# Mutating a nanobody against a pyocin immunity protein

The target was a pyocin immunity protein from Vibrionaceae.

Target sequence, possibly a single domain: MNYLDFIGCTYQDLVKNPKFAALITGNVPSTMDGYTEEFYIRTFDNGLEFQFDANSSVLKLIVATNPNFFMGDLKNISSKELVHQMMGKPVESMLEKKVPVLGVVGAWDKYKSVNGHAIQVLYEVGSAKVKSVFYR

Starting nanobody, numbered sequentially along the chain: ELQLVESGGGLVQAGGSLTVSCAASGFTFSSYTMGWSRQAPGKERELVAYILRDGSAYYEDTVKGRFTISRDNAKNTLYLQMNSLKPEDTAMYYCARFHGRYPELLYWGQGTQVTVSG

Backbone model:
Amino acid sequence: MNYLDFIGCTYQDLVKNPKFAALITGNVPSTMDGYTEEFYIRTFDNGLEFQFDANSSVLKLIVATNPNFFMGDLKNISSKELVHQMMGKPVESMLEKKVPVLGVVGAWDKYKSVNGHAIQVLYEVGSAKVKSVFYR
Amino acid sequence: ELQLVESGGGLVQAGGSLTVSCAASGFTFSSYTMGWSRQAPGKERELVAYILRDGSAYYEDTVKGRFTISRDNAKNTLYLQMNSLKPEDTAMYYCARFHGRYPELLYWGQGTQVTVSG
Repeated sequence: MNYLDFIGCTYQDLVKNPKFAALITGNVPSTMDGYTEEFYIRTFDNGLEFQFDANSSVLKLIVATNPNFFMGDLKNISSKELVHQMMGKPVESMLEKKVPVLGVVGAWDKYKSVNGHAIQVLYEVGSAKVKSVFYR
Repeated sequence: ELQLVESGGGLVQAGGSLTVSCAASGFTFSSYTMGWSRQAPGKERELVAYILRDGSAYYEDTVKGRFTISRDNAKNTLYLQMNSLKPEDTAMYYCARFHGRYPELLYWGQGTQVTVSG
């Protein structure tokens, strides 16, 4: 399954897409308090979140938290060592850092896909385990 | 399309002052935490200041008391006033927008160079 093609589509078009409709399984969009410029929808069973620009309704971000839904060479990869083995040298990286008020921000590695999408692999605080993969 | 365009960099003597600016477009500026990061040659990029939607500002210890971050939501512009500049402040300065839900996600501009000669 390649969800990257959904990025750039509107919510209105995606809900008509049978593959997207099956993933959201009747869930409705939600917002976060104080952040009215975005809405998101999660899947129940596969650890995906789709985040949309509220003004344009365009999908801007996919967050994967279940390794079964990591895409391409990252599928079922859950450690930093294996991420580097499969993806090579990141184009950008950040060490784990404490950011006042925002909390501890985990380490991450950034890659690009062949289609130019940014792939950011976020690691768990204090470990080399993959926490999430951001696609945008 | 989200765009962040930095300007105002240049060469300044140690002890001097400089203000850098960031023109933002393609999103509702007032709805996001904004920040400044910098990257010196051979060093990691570091977040030096950020400002919340309500105007509350936070600073990295090495710039606290010398730098002031501010925002003008009517002009979609972010500022960093840098005073008492030191050679160690020499870096490319990047405007940053934080993601609303995921603080690990930052969107950067192309940067503006600040060079402090001593």

All structures and outcomes here came from computational prediction, and real binding may differ.

## CDR3 and its neighbours

The first candidate carried H99Y in CDR3, where the histidine hydrogen-bonded to target Q51 and rested against target L61. It was predicted to bind worse than the starting design. The mutant could not be placed reliably on the target, perhaps because tyrosine was too large for the space histidine had occupied.

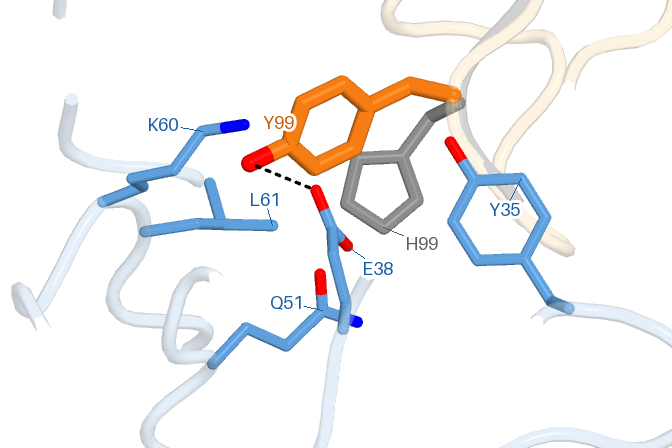
H99Y near target Q51 and L61, with the old side chain in gray, the new one in orange and target residues in blue. The close-ups each come from a single predicted structure, whose polar contacts are dashed; the text counts only contacts that most of the models share.

R101E/L105K changed two other CDR3 residues. R101 lay across target M32 and Y40 and formed a salt bridge with target E49, close to the like-charged target R42; L105 sat on target L61 and F134. The modelled interface deteriorated sharply, and no dependable binding mode emerged. An acid facing target E49 and a lysine on a hydrophobic patch were both plausible causes.

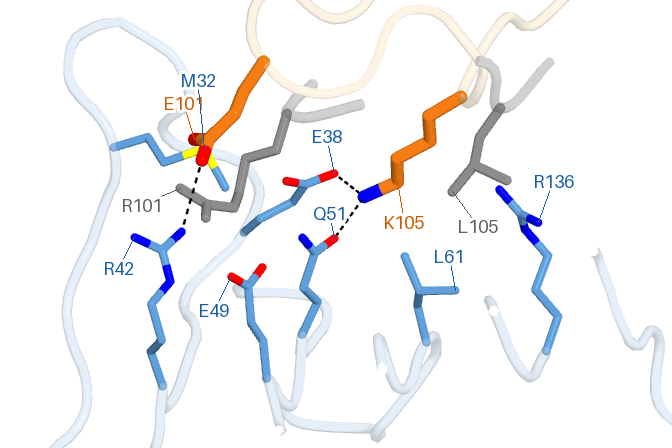
R101E/L105K with target M32, R42, E49 and L61.

In Y58M/G100R, the CDR2 tyrosine had been touching target V101, while the CDR3 glycine only grazed target M32, Y35 and E38. Predicted binding was essentially unchanged, so the starting design remained the incumbent. M58 contacted target P100, and R100 lay against target M32 and Y35. Binder Y32 gained a hydrogen bond to target Y35, but binder R53 let go of target G34 and Y35, so gains and losses may have cancelled.

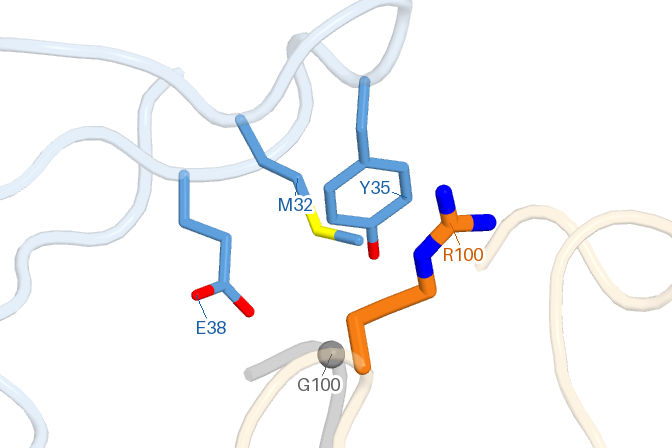
G100R beside target M32, Y35 and E38.

Y32W/F98N replaced a CDR1 tyrosine that touched target E37 and hydrogen-bonded to target E38, along with a CDR3 phenylalanine resting on target L102. This candidate was predicted to bind worse. W32 met target Y35 instead of the acids, and N98 found no lasting partner. Binder R53 again lost its contacts, and binder Y102 left target L61. Losing either the tyrosine's hydrogen bond or the phenylalanine's hydrophobic cover could have been responsible.

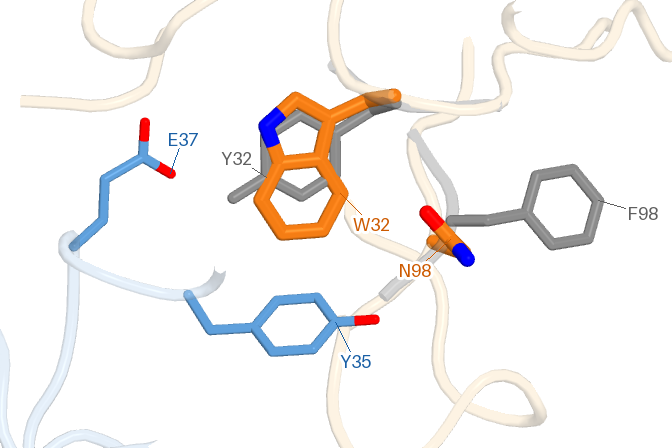
Y32W/F98N near target Y35 and E37, with the old binder superimposed on the new pose.

R101K/Y102R shortened the basic side chain paired with target E49 and replaced its neighbour, a tyrosine that hydrogen-bonded to the same acid while covering target L61, V63 and F134. Predicted binding was far worse, with no trustworthy pose to inspect. Arginine was probably a poor substitute for a ring on that nonpolar surface, although the lysine may have contributed.

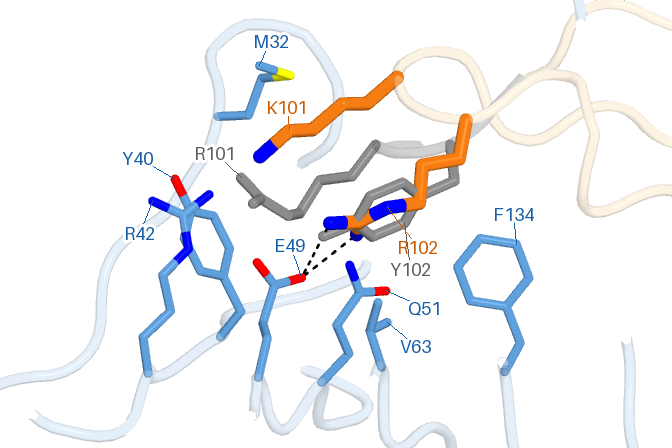
R101K/Y102R with target Y40, E49, V63 and F134.

## Around the target's loops

R53T/G100V removed the CDR2 arginine that hydrogen-bonded to the backbone of target G34 and leaned on target Y35, and enlarged the glycine that skimmed target M32, Y35 and E38. The modelled interface held level. T53 made no persistent contact, V100 settled against target Y35, binder Y32 gained a hydrogen bond to target E37, and binder H99 slipped off target L61. Either the arginine mattered little or the new contacts compensated.

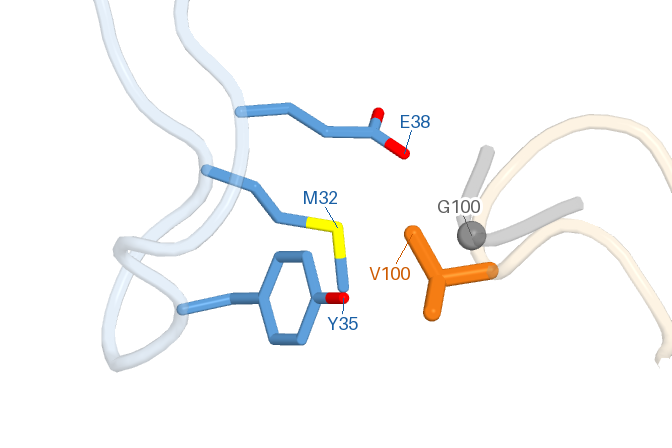
G100V with target M32, Y35 and E38.

S31H altered a CDR1 serine lying against target E37, and made no appreciable difference to predicted binding. The histidine merely brushed target G34, T36 and E37. Target Y35 gained a hydrogen bond with the backbone of binder G100 but lost its packing with binder R53, apparently an even exchange.

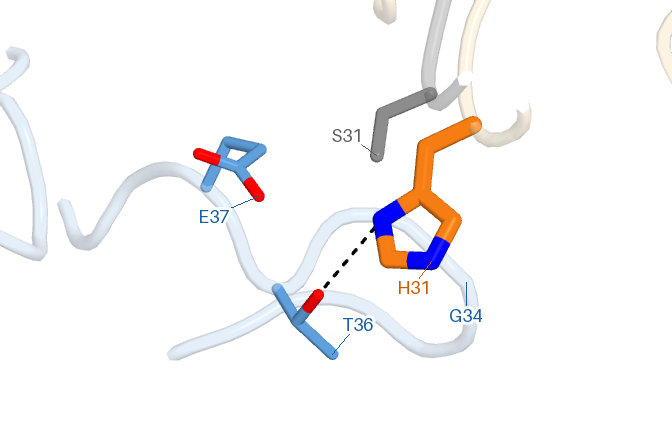
S31H beside target G34, T36 and E37.

T33I/Y58F changed a CDR1 threonine with no regular target partner and the tyrosine on target V101. The candidate was predicted to bind about as well as the incumbent. I33 just reached target L102, and F58 kept the contact with target V101, suggesting that the tyrosine's hydroxyl added little.

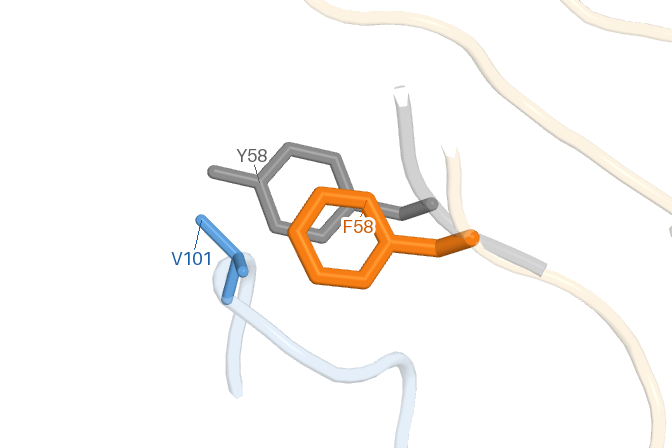
Y58F next to target V101.

Y32R/H99T replaced the tyrosine engaging target E37 and E38 and the histidine engaging target Q51 and L61. A severe deterioration of the modelled interface followed, and the binder's placement became uncertain. Arginine might have seemed a natural partner for the glutamates, but these sites may depend more on hydrogen-bond geometry than on charge. Neither mutation could be blamed separately.

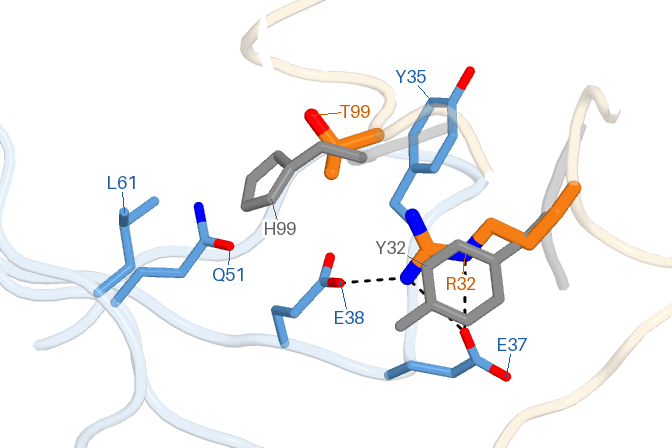
Y32R/H99T with target E37, E38, Q51 and L61.

S31I/R53N revisited the serine on target E37 and the arginine on target G34 and Y35. Predicted binding hardly moved. I31 made only glancing contact along target G34 to E37, and N53 had no stable partner, another suggestion that the arginine's contacts were dispensable.

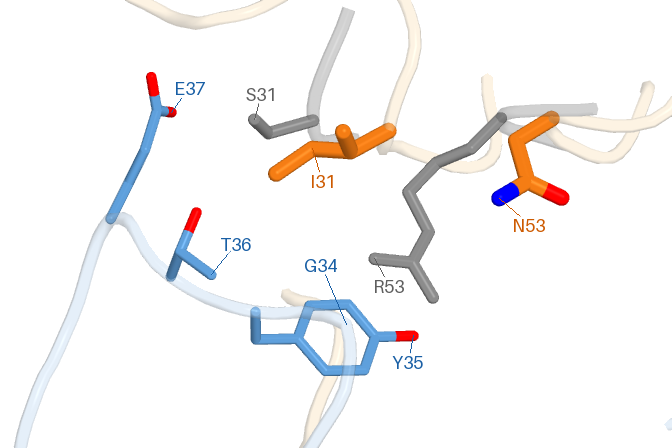
S31I/R53N along target G34, Y35, T36 and E37.

S31L/G100S changed that same serine on target E37 together with the glycine loosely facing target M32, Y35 and E38. The modelled interface improved, and this candidate became the incumbent. L31 retained the contact with target E37, while S100 packed against target Y35 and hydrogen-bonded to target E38; binder R53 lost its packing with target Y35. A small hydroxyl group satisfying a carboxylate was an attractive explanation, but the leucine's share remained unresolved.

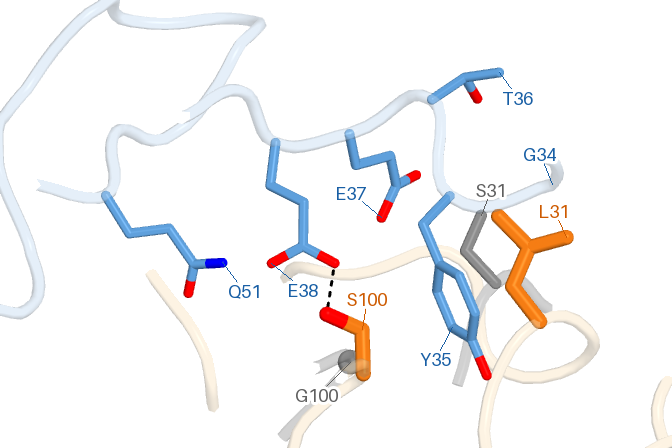
S31L/G100S with target Y35, E37 and E38.

## CDR3 across the target's strands

On this new background, E104L/L106E altered the far end of CDR3. E104 lay on target V105 and L122 with its backbone hydrogen-bonded to target Q120, and L106 bonded through its backbone to target R136. The result was predicted to bind worse.

L104 now touched target W108, Q120 and F134, E106 formed a salt bridge with target R136, and binder L52 reached target L102. However, the backbone hydrogen bonds were gone, binder L105 had left target L61 and F134 for target M94, and binder H99 had lost target L61. The new contacts seemingly did not repay the disturbance to the loop's seating.

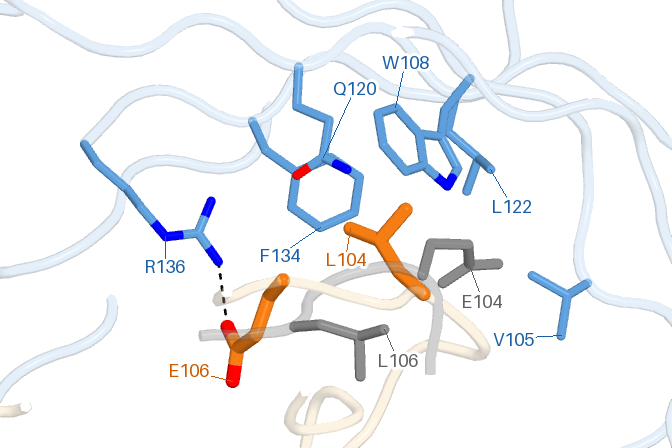
E104L/L106E with target V105, W108, Q120, L122, F134 and R136.

T28S/E104D trimmed a carbon from each of two residues: the CDR1 threonine, which hydrogen-bonded to target E37 through both side chain and backbone, and the glutamate at target V105, L122 and Q120. The modelled interface deteriorated. Both replacements preserved those interactions, and the binder's framework W108 gained contact with the target's W108, so the contacts did not explain the decline.

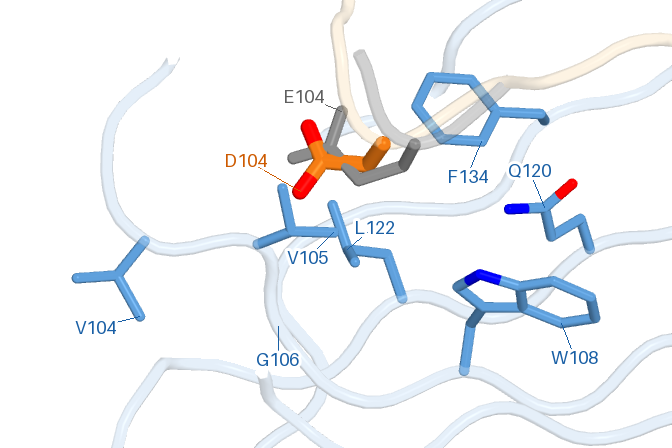
E104D among target V105, W108, Q120 and L122.

F29V/R101I changed a CDR1 phenylalanine with no sustained target contact and the arginine that covered target M32 and Y40, paired with target E49 and approached target R42. This candidate was predicted to bind better, and both mutations were carried forward.

V29 likewise had no regular partner, and I101 kept the contact with target M32. Binder R53 packed against target G34 and Y35, and binder E104 reached target W108. Isoleucine may have preserved useful nonpolar contact while relieving repulsion from target R42, outweighing the lost salt bridge. An indirect effect of V29 on CDR1 could not be excluded.

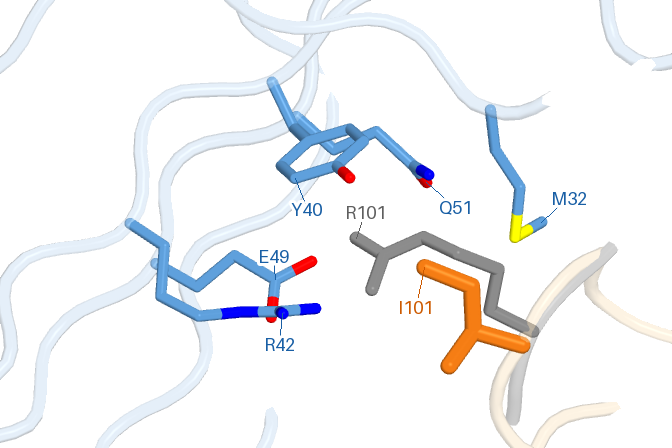
R101I with target M32, Y40, R42 and E49.

H99N exchanged the histidine that hydrogen-bonded to target Q51 and touched target L61. With it the modelled interface improved, giving a new incumbent. N99 kept the hydrogen bond and relinquished the leucine contact. Binder Y32 gained packing against target E38, and the binder's framework E44 met target M94 and hydrogen-bonded to the backbone of target L95, while binder E104 lost target W108. Set beside the tyrosine result, this suggested that a compact side chain still able to reach target Q51 let the nanobody settle more favorably.

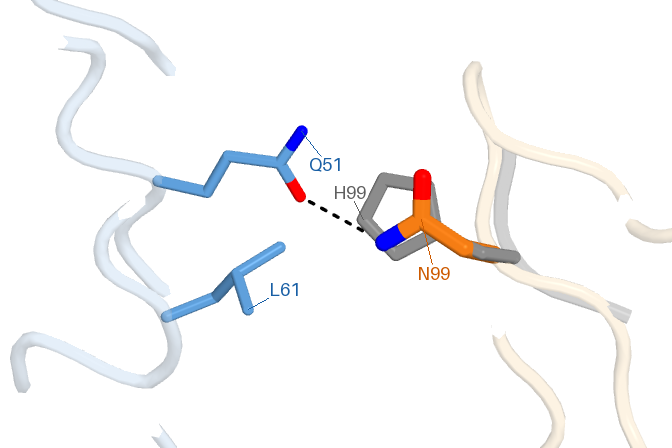
H99N beside target Q51 and L61.

## Hydrogen bonds to target E37 and R136

T28W/L106Y put aromatic residues in place of the threonine hydrogen-bonded to target E37 and the leucine whose backbone held target R136. It was predicted to bind far worse than the incumbent and was not kept. Both positions retained their backbone hydrogen bonds, but the side-chain bond to target E37 disappeared. Binder R97 gained a salt bridge with target E38, whereas binder E44 lost its packing on target M94 and binder S100 its backbone bond to target Y35. The missing hydroxyl and added bulk may both have mattered, though these changes only partly explained so large a decline.

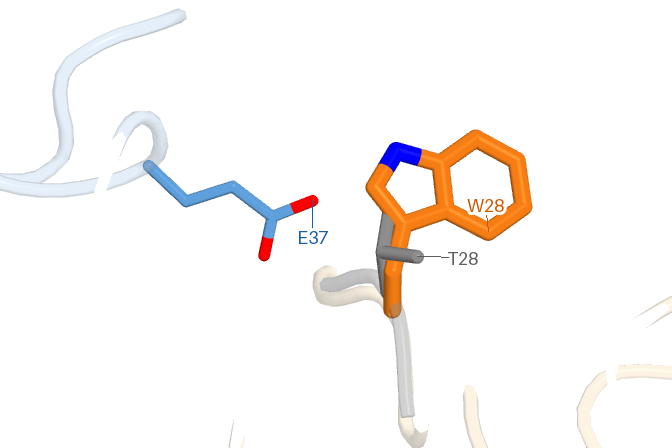
T28W next to target E37.

## The interface as a whole

The best design carried F29V/S31L/H99N/G100S/R101I. Its interface was modelled with confidence, and it was predicted to bind far better than the starting nanobody.

Final sequence: ELQLVESGGGLVQAGGSLTVSCAASGFTVSLYTMGWSRQAPGKERELVAYILRDGSAYYEDTVKGRFTISRDNAKNTLYLQMNSLKPEDTAMYYCARFNSIYPELLYWGQGTQVTVSG

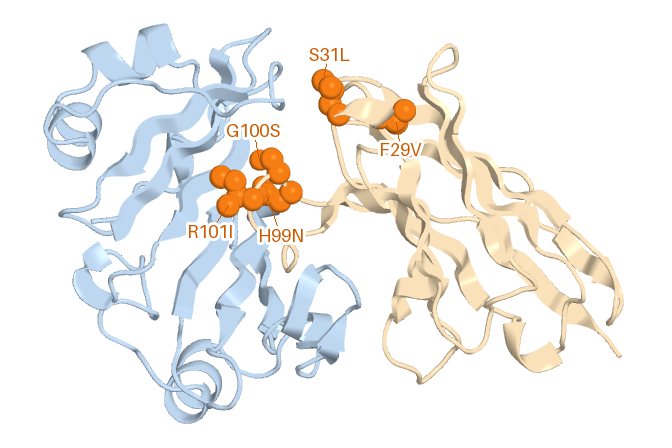
The final complex, with the target in pale blue, the binder in pale orange and side chains that differ from the start as orange spheres.

The predictions favored an interface carried mainly by CDR3, with small polar residues near its start: asparagine at 99 for target Q51, and serine at 100 for target Y35, E38 and Y40. Larger, more hydrophobic side chains followed, with I101 on target M32 and Y40, Y102 covering target V63 and F134 while bonding to target E49, and L105 on target L61 and F134. Designs retaining binder E104 and L106, whose backbones bonded to target Q120 and R136, were preferred. Of the retained mutations, only H99N was tested alone.

Around that core, the models favored keeping binder T28 and Y32 as hydroxyl-bearing partners for target E37 and E38. The binder's aromatic Y50, Y58 and F98 covered the hydrophobic target stretch from V99 to L102, and its framework E44 and R45 reached target M94 and E92, respectively. Binder positions 31, 33, 53 and 58 appeared comparatively tolerant.

The predictions argued against tyrosine at binder position 99 and, on the evidence of paired mutations, against an acid at 101, positive charge at 102 or 105, and bulky aromatics at 28 and 106. A new salt bridge was no guarantee of better predicted binding when existing hydrogen bonds and hydrophobic packing were lost.